# Mutating a minibinder on the surface of an SH3 domain-containing protein

The surface covered by this binder was rich in tryptophans, set on strands and bordered by a tyrosine-bearing loop, several acidic side chains and an arginine. It belonged to an SH3 domain-containing protein from Alphaproteobacteria, and the binder was a helical miniprotein of 93 residues. Every structure and binding effect described here was predicted by computation rather than measured.

Target sequence: MTRRIVIADHAAIYPDPVRVERGAVLVLDGREDIWDGHRWLWATDPEGRAGWVPDTLISPEDTPPRALRRYSALELTCRAGELLELVDATHGWGWCRSATGAEGWLPLRNLGLPPDT

Starting binder: RSVEEVIAGMSPPARDAAAQLMAIAEGEITEEQEEAILARLAEAWEEEGTSAAVVRKMRELVDEDPEAFEGFSEEEMEELRELLEELERRARQ

Here is the predicted structure of the unmutated complex.
């Protein structure tokens, strides 16, 4: 079941988040952060947008590092009570789609199961 | 400098932790939700110490640059300070 209800508001704060296609070069400057065993890397995409990405976006053996898949760091601004479709999840965040078609990440802890699920 | 500028440099999980602490201070959640959040963050602190960096950064702002928290009342700032102290106490257990 992929339906979720937002149980706490989330606001996107980055105006121009990282966005890459599969195979795009990512420039890493060595910054990383680890939370609950999940590693995040500071990366700059080919258009010069910088931000944190999950470590699973790249292979540590690639030189230069390249995106293993299409990825966007876009976050979804939403309010408690909204119904969303959970499309993907990684590193404690879920990529969701709203009824209006807006998409983006928000923390999984901001999501609950809707009534009657 | 604003709290938003400070947290924009944090990793996604660190920003999420800061947002949860601010939501508690603003009274936007229930006491049951507050307890769950504090317990979860204290466990993260004990396991890796990474939530300690968030608490430390937030304490610096509260103590040294409280104007960074635009829109917070004096009462909400005091609540935030007390939450940060409570987290520190739990992490030492």
């Amino acid at each position: 079941m992929t339906r979720r209800i937002v149980i706490a508001d989330h606001a996107a704060i980055y105006p121009d988040p990282v966005r890459v296609e599969r195979g795009a070069v990512l420039v890493l400057d060595g910054r990383e952060d680890i939370w609950d065993g999940h590693r995040w890397l500071w990366a700059t995409d080919p258009e010069g947008r910088a931000g944190w990405v999950p470590d699973t976006l790249i292979s540590p053996e690639d030189t230069p590092p390249r995106a293993l898949r299409r990825y966007s760091a876009l976050e979804l601004t939403c309010r408690a009570g909204e119904l969303l479709e959970l499309v993907d999840a990684t590193h404690g965040w879920g990529w969701c789609r709203s009824a209006t078609g807006a998409e983006g990440w928000l923390p999984l802890r901001n999501l609950g199961l809707p009534p009657d699920t | 400098r604003s709290v938003e500028e400070v947290i924009a440099g944090m990793s996604p999980p660190a920003r999420d932790a800061a947002a949860q602490l601010m939501a508690i201070a603003e009274g936007e959640i229930t006491e049951e939700q507050e307890e769950a959040i504090l317990a979860r963050l204290a466990e993260a602190w004990e396991e890796e110490g990474t939530s300690a960096a968030v608490v430390r950064k937030m304490r610096e702002l509260v103590d040294e640059d409280p104007e960074a928290f635009e829109g917070f009342s004096e009462e909400e700032m005091e609540e935030l300070r007390e939450l940060l102290e409570e987290l520190e106490r739990r992490a030492r257990q």

In the starting model, binder Pro12 lay against target Trp40, Trp52 and Trp93, and binder Pro13 against target Trp35 and Trp40. Just before these prolines, which opened helix 2, Ser11 hydrogen-bonded to target Asp33. Just after them, Arg15 and Asp16 formed salt bridges with target Glu75 and Arg109, respectively. A script chose the mutations, applying each set to the best design so far, the incumbent.

## Trial 1: S11N+R15N+E48R+V54I

For the S11N+R15N+E48R+V54I variant, binding was expected to be far weaker than the incumbent's. Binder Arg15 had rested on target Ile13 and Tyr14, hydrogen-bonding to the tyrosine and pairing with Glu75. A short, neutral asparagine could hardly do all that, and S11N may have disturbed the bond to target Asp33. No reliable pose emerged to test either inference.

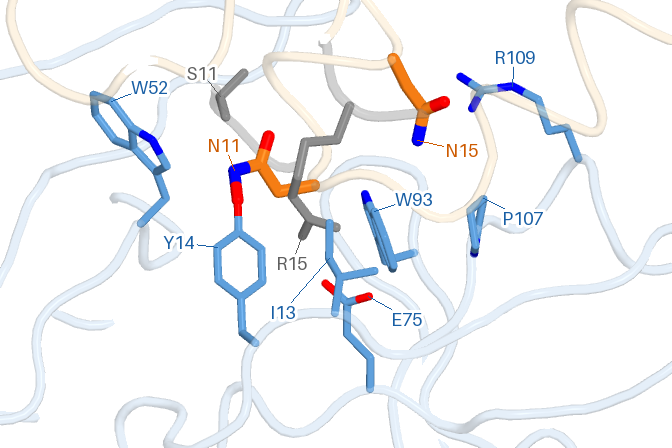
R15N and S11N, with old side chains in gray, new ones in orange, and target residues including Tyr14, Trp52 and Glu75 in blue. These views use one predicted model apiece and draw its polar contacts as dashes; the text goes by what most predictions agree on, which may be fewer bonds.

## Trial 2: A14K+R15E+R40V+E48I

A14K+R15E+R40V+E48I was predicted to be highly unfavorable for binding. The complex could not be modelled with confidence, but a glutamate replacing binder Arg15 would face the like charge of target Glu75. Lysine also brought bulk and charge where binder Ala14 had met target Trp35. No single mutation could be blamed.

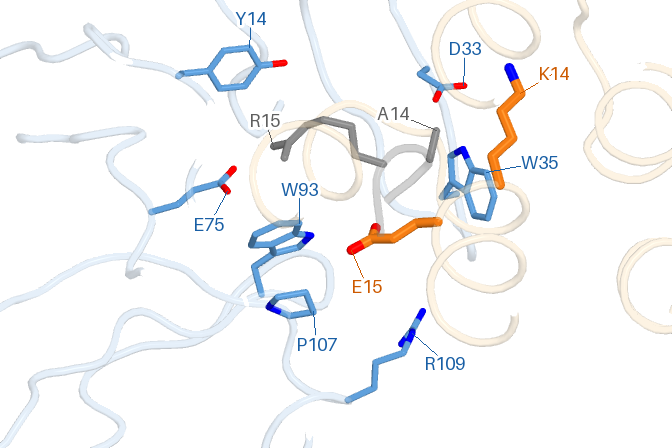
R15E and A14K, laid onto the incumbent's pose, with target Tyr14, Asp33, Trp35 and Glu75.

## Trial 3: E26R+S51M

After E26R+S51M, the binder was predicted to bind tighter. Binder Met51, in helix 4, lay against target Trp35 as the serine had, and its neighbor Thr50 gained a hydrogen bond to target Asp33. Binder loop position 26 made no lasting contact either way. Methionine suits an indole face, and arginine might complement an acidic target from a distance, but their contributions were not separated. Both were carried forward.

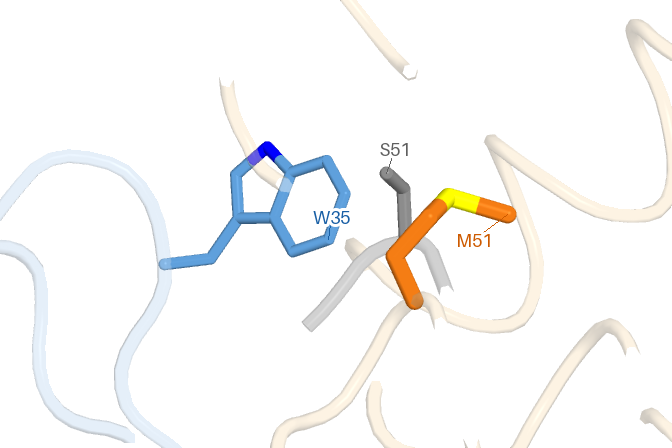
S51M beside target Trp35.

## Trial 4: D16K+A19R

The computed consequence of D16K+A19R was greatly weakened binding. Binder Asp16 had leaned on target Pro107 and paired with Arg109, which binder Ala19 only grazed. Placing positive charges at both positions plausibly turned attraction into repulsion, although the variant's placement was too uncertain to show it.

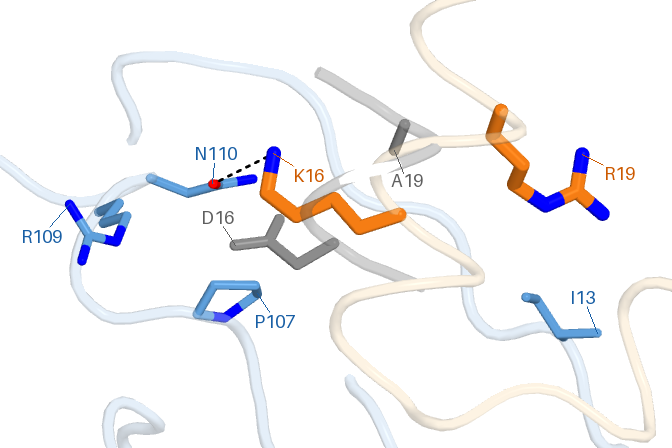
D16K and A19R with target Pro107, Arg109 and Asn110.

## Trial 5: M10F+P12I+R15H+Q20W

The M10F+P12I+R15H+Q20W variant was expected to bind far more weakly than the incumbent. It gave up both the ring of binder Pro12, nestled among the target's tryptophans, and the long charged reach of binder Arg15 to target Glu75. Added aromatic bulk at binder positions 10 and 20 may also have mattered, and there was no trustworthy pose to inspect.

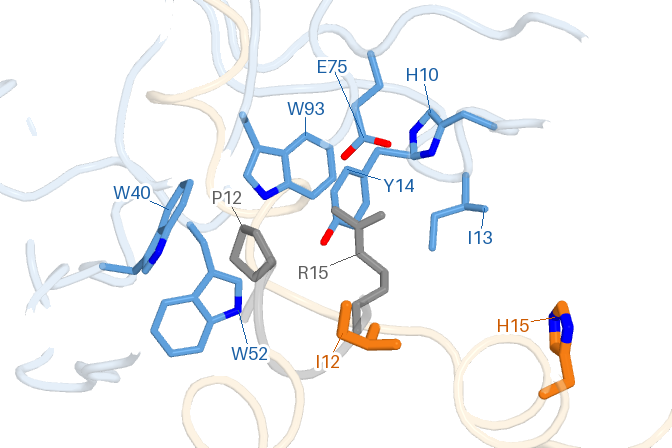
R15H and P12I, superimposed on the incumbent's pose, with target Tyr14, Trp40, Trp52, Glu75 and Trp93.

## Trial 6: E4Q+A8K

E4Q+A8K was predicted to be roughly neutral for binding. In the binder's first helix, Lys8 kept the backbone hydrogen bond to target Tyr14 and added packing against that residue and Ile13. Binder Gln4 brushed target Ile13, whereas the glutamate had made no consistent contact. These peripheral additions apparently offered little, and the incumbent stayed.

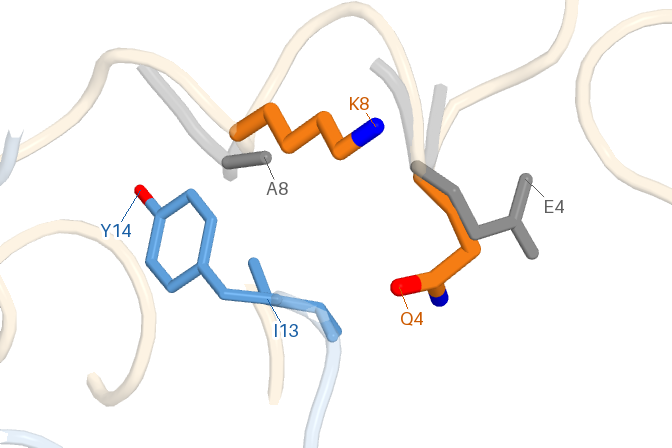
A8K and E4Q beside target Ile13 and Tyr14.

## Trial 7: P13F+Q20E+R40L+M51D

After P13F+Q20E+R40L+M51D, the binder was predicted to hold much more loosely. With no dependable model, the old contacts were the only guide. Phenylalanine may not have fitted where binder Pro13 met target Trp35 and Trp40, and replacing binder Met51 would put a carboxylate, costly to strip of water, against target Trp35.

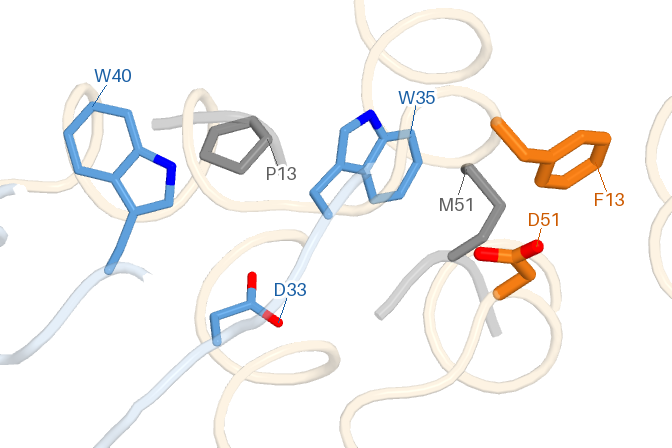
P13F and M51D, laid onto the incumbent's pose, with target Asp33, Trp35 and Trp40.

## Trial 8: P12F+T50L

The predicted result of P12F+T50L was severely weakened binding. Proline stacks compactly against aromatic rings, and phenylalanine was probably too large for binder Pro12's place among the target's tryptophans. Leucine also lacked the hydroxyl that binder Thr50 could offer target Asp33. The variant found no convincing placement, leaving both explanations open.

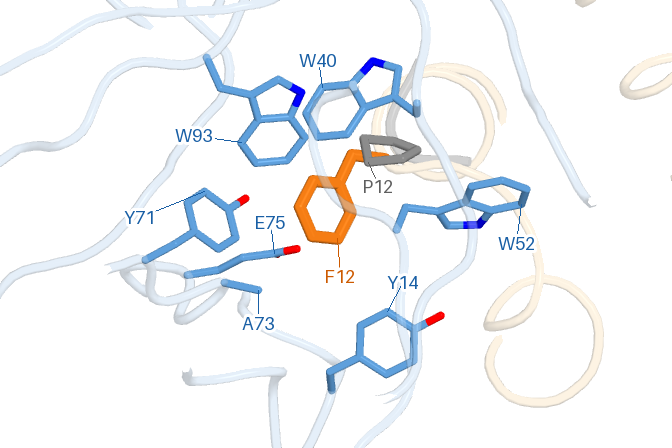
P12F among target Tyr14, Trp40, Trp52, Tyr71 and Trp93.

## Trial 9: D16E+Q20L

For D16E+Q20L, expected binding fell far below the incumbent's. Binder Glu16 kept the salt bridge to target Arg109 but lost the aspartate's contact with target Pro107. Binder Leu20 lay against Arg109 as glutamine had, now without a polar tip. Side-chain length or polarity may have mattered, but such modest contact changes did not fully explain so large a drop.

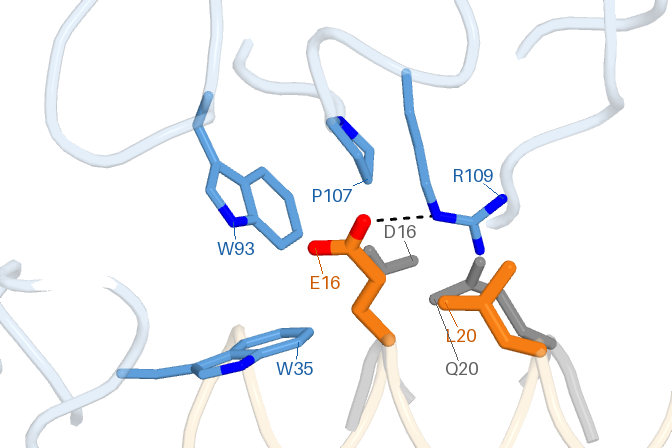
D16E and Q20L with target Trp93, Pro107 and Arg109.

## Trial 10: R15L+M51A

R15L+M51A was computed to be strongly unfavorable for binding. Leucine might have mimicked the aliphatic stem of binder Arg15, but could not pair with target Glu75, while alanine offered target Trp35 less surface than methionine. The pose was unresolved, though the earlier variants lacking Arg15 made its loss the likelier cause.

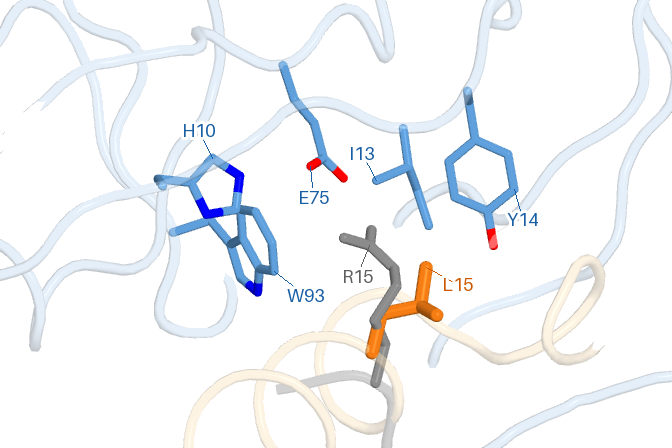
R15L with target Ile13, Tyr14 and Glu75.

## Trial 11: A8Q+R15K+D16K+A19K

After A8Q+R15K+D16K+A19K, the binder was expected to bind far more loosely. Lysine preserved the charge at binder position 15, though not arginine's flat, hydrogen-bonding guanidinium. The lysines at 16 and 19 would again crowd positive charge around target Arg109. No reliable complex emerged, and whether R15K alone was tolerable remained unknown.

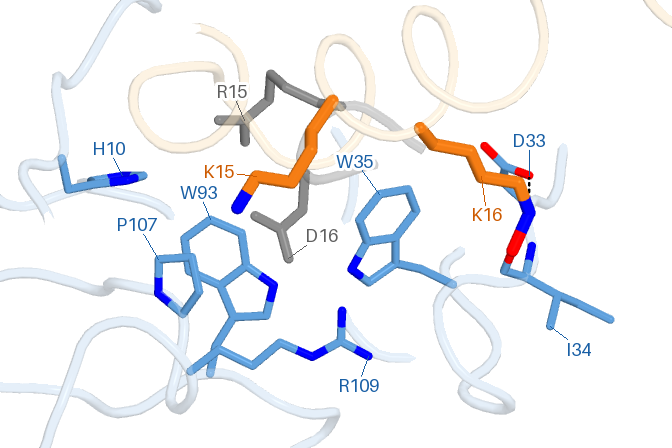
R15K and D16K with target Trp93, Pro107 and Arg109.

## Trial 12: M10R+D16G

The modelled consequence of M10R+D16G was much weaker binding. Binder Met10 had bonded to target Trp52 through its backbone, which arginine could in principle also do. Glycine, however, removed the carboxylate facing target Arg109 and may have loosened helix 2. That made D16G the more natural suspect, with no credible pose to confirm it.

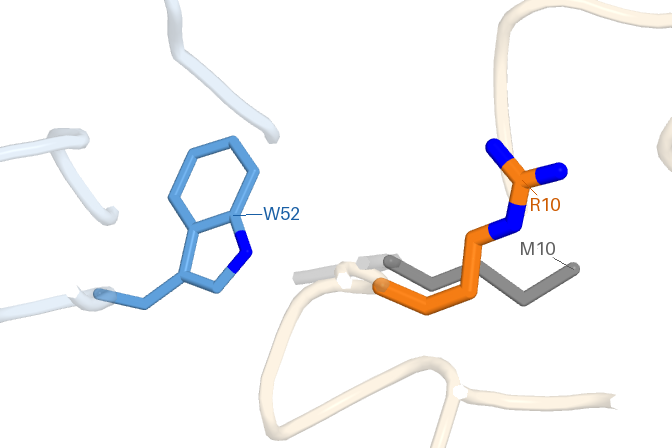
M10R beside target Trp52.

## Trial 13: M10Y+P12Y+P13R+D16A

For the M10Y+P12Y+P13R+D16A variant, the expectation was far weaker binding than the incumbent's. Both binder prolines on the tryptophan surface gave way to large side chains, and alanine could not form the salt bridge to target Arg109. The binder could no longer be placed with confidence, and any of these losses might have sufficed.

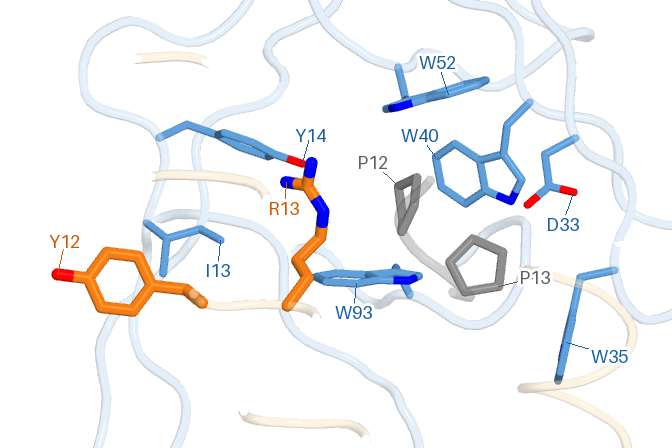
P12Y and P13R, superimposed on the incumbent's pose, with target Trp35, Trp40, Trp52 and Trp93.

## Trial 14: S11H+A14Y

S11H+A14Y was predicted to be very unfavorable for binding. Binder Ser11 had fitted against target Asp33 and Trp52, hydrogen-bonding to the aspartate, which binder Ala14 just skimmed. The model gave no firm pose, but there was probably too little room for rings so close to the target.

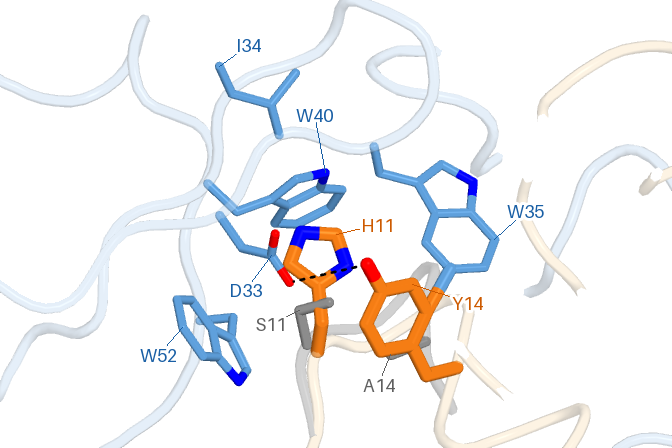
S11H and A14Y with target Asp33, Trp35 and Trp52.

## Trial 15: G9H+T50S+M51S+A68L

After G9H+T50S+M51S+A68L, the binder was predicted to bind far tighter. At the end of helix 1, His9 kept glycine's backbone hydrogen bond to target Trp52 and added packing against target Tyr14 and Trp42, aromatic partners suited to an imidazole. Binder Ser50 lost the threonine's hold on target Asp33 and Trp35, now only grazing the former. The restored Ser51, however, bonded to Asp33 through both backbone and side chain while still touching Trp35. Binder loop position 68 remained without a steady contact.

The pose also shifted, bringing binder Trp45 onto target Trp52, and binder Val55 and Leu87 onto target Trp35. Wider coverage of the aromatic surface plausibly explained the gain, though no mutation was isolated. This variant became the incumbent.

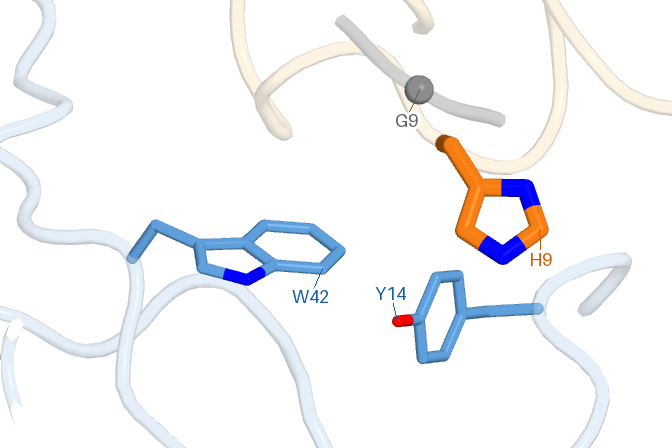
G9H with target Tyr14 and Trp42.

## Trial 16: E70S+A91V

The predicted consequence of E70S+A91V was essentially preserved binding. Binder loop position 70 stayed out of the interface, and Val91, in helix 5, rested on target Trp35 as alanine had. Binder Ser51 gained a hydrogen bond to the backbone of target Ile34, without evident benefit. Neither mutation was kept.

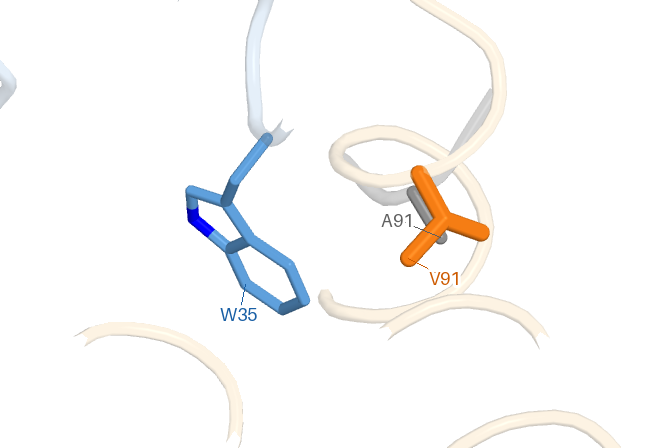
A91V beside target Trp35.

## Trial 17: D16P+R90V

The D16P+R90V variant was expected to bind more weakly than the incumbent. Binder Pro16 touched target Trp93 and Pro107 but gave up the salt bridge to Arg109. In helix 5, Val90 still met target Trp35 and Asp36, without the arginine's salt bridge and backbone hydrogen bond to the latter. Binder Ala8 and Gln93 also lost their packing against target Ile13 and Asp36, respectively. A new hydrogen bond from binder Gln20 to target Arg109 apparently did not compensate.

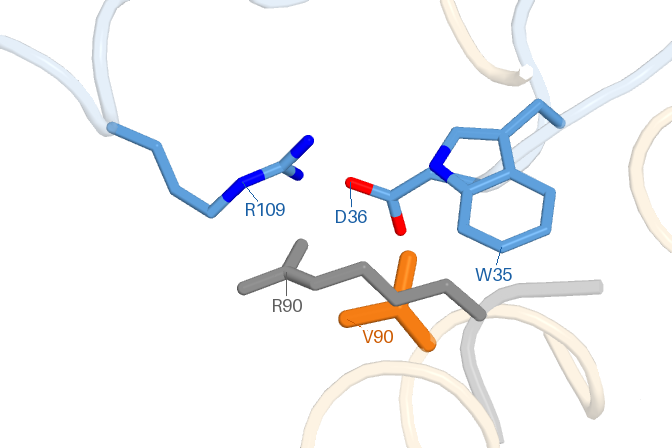
R90V with target Trp35, Asp36 and Arg109.

## The final design: G9H+E26R+T50S+A68L

The best design came from trial 15, with a confidently modelled interface and predicted binding far stronger than at the start. It carried G9H+E26R+T50S+A68L, position 51 having returned to serine.

Final binder: RSVEEVIAHMSPPARDAAAQLMAIARGEITEEQEEAILARLAEAWEEEGSSAAVVRKMRELVDEDPELFEGFSEEEMEELRELLEELERRARQ

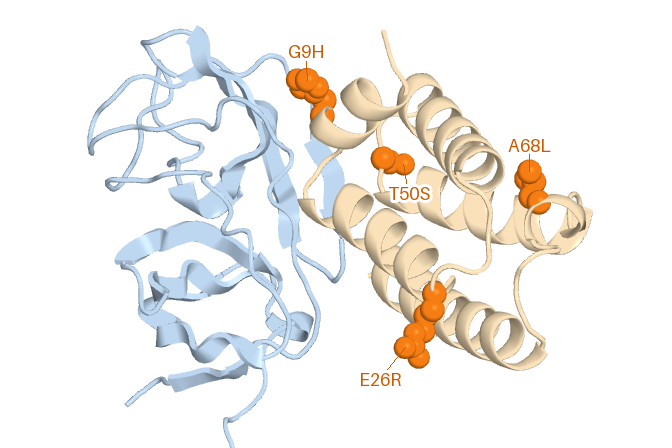
The final complex, with the target in pale blue, the binder in pale orange, and side chains that differ from the start as orange spheres.

## What this target wants from a binder

The predictions favored a compact center on the target's tryptophans: prolines at binder positions 12 and 13, a small hydrogen-bonding serine at 11 facing target Asp33, and alanine at 14. Beside it they favored matched charges, with binder Arg15 facing target Glu75, and binder Asp16 and the polar Gln20 facing target Arg109. Every variant altering these positions was predicted to bind worse, though each carried several mutations.

Around that center, the favored design covered more aromatic surface. Binder His9 met target Tyr14 and Trp42, binder Trp45 met target Trp52, and the binder's nonpolar Val55, Leu87 and Ala91 gathered on target Trp35. Binder Ser51 and Arg90 supplied polar partners for target Asp33 and Asp36.

The predictions argued against bulky replacements at binder positions 11 to 14, positive charge near target Arg109, and loss of the salt bridges. Even glutamate at binder position 16 could not be assumed to stand in for aspartate.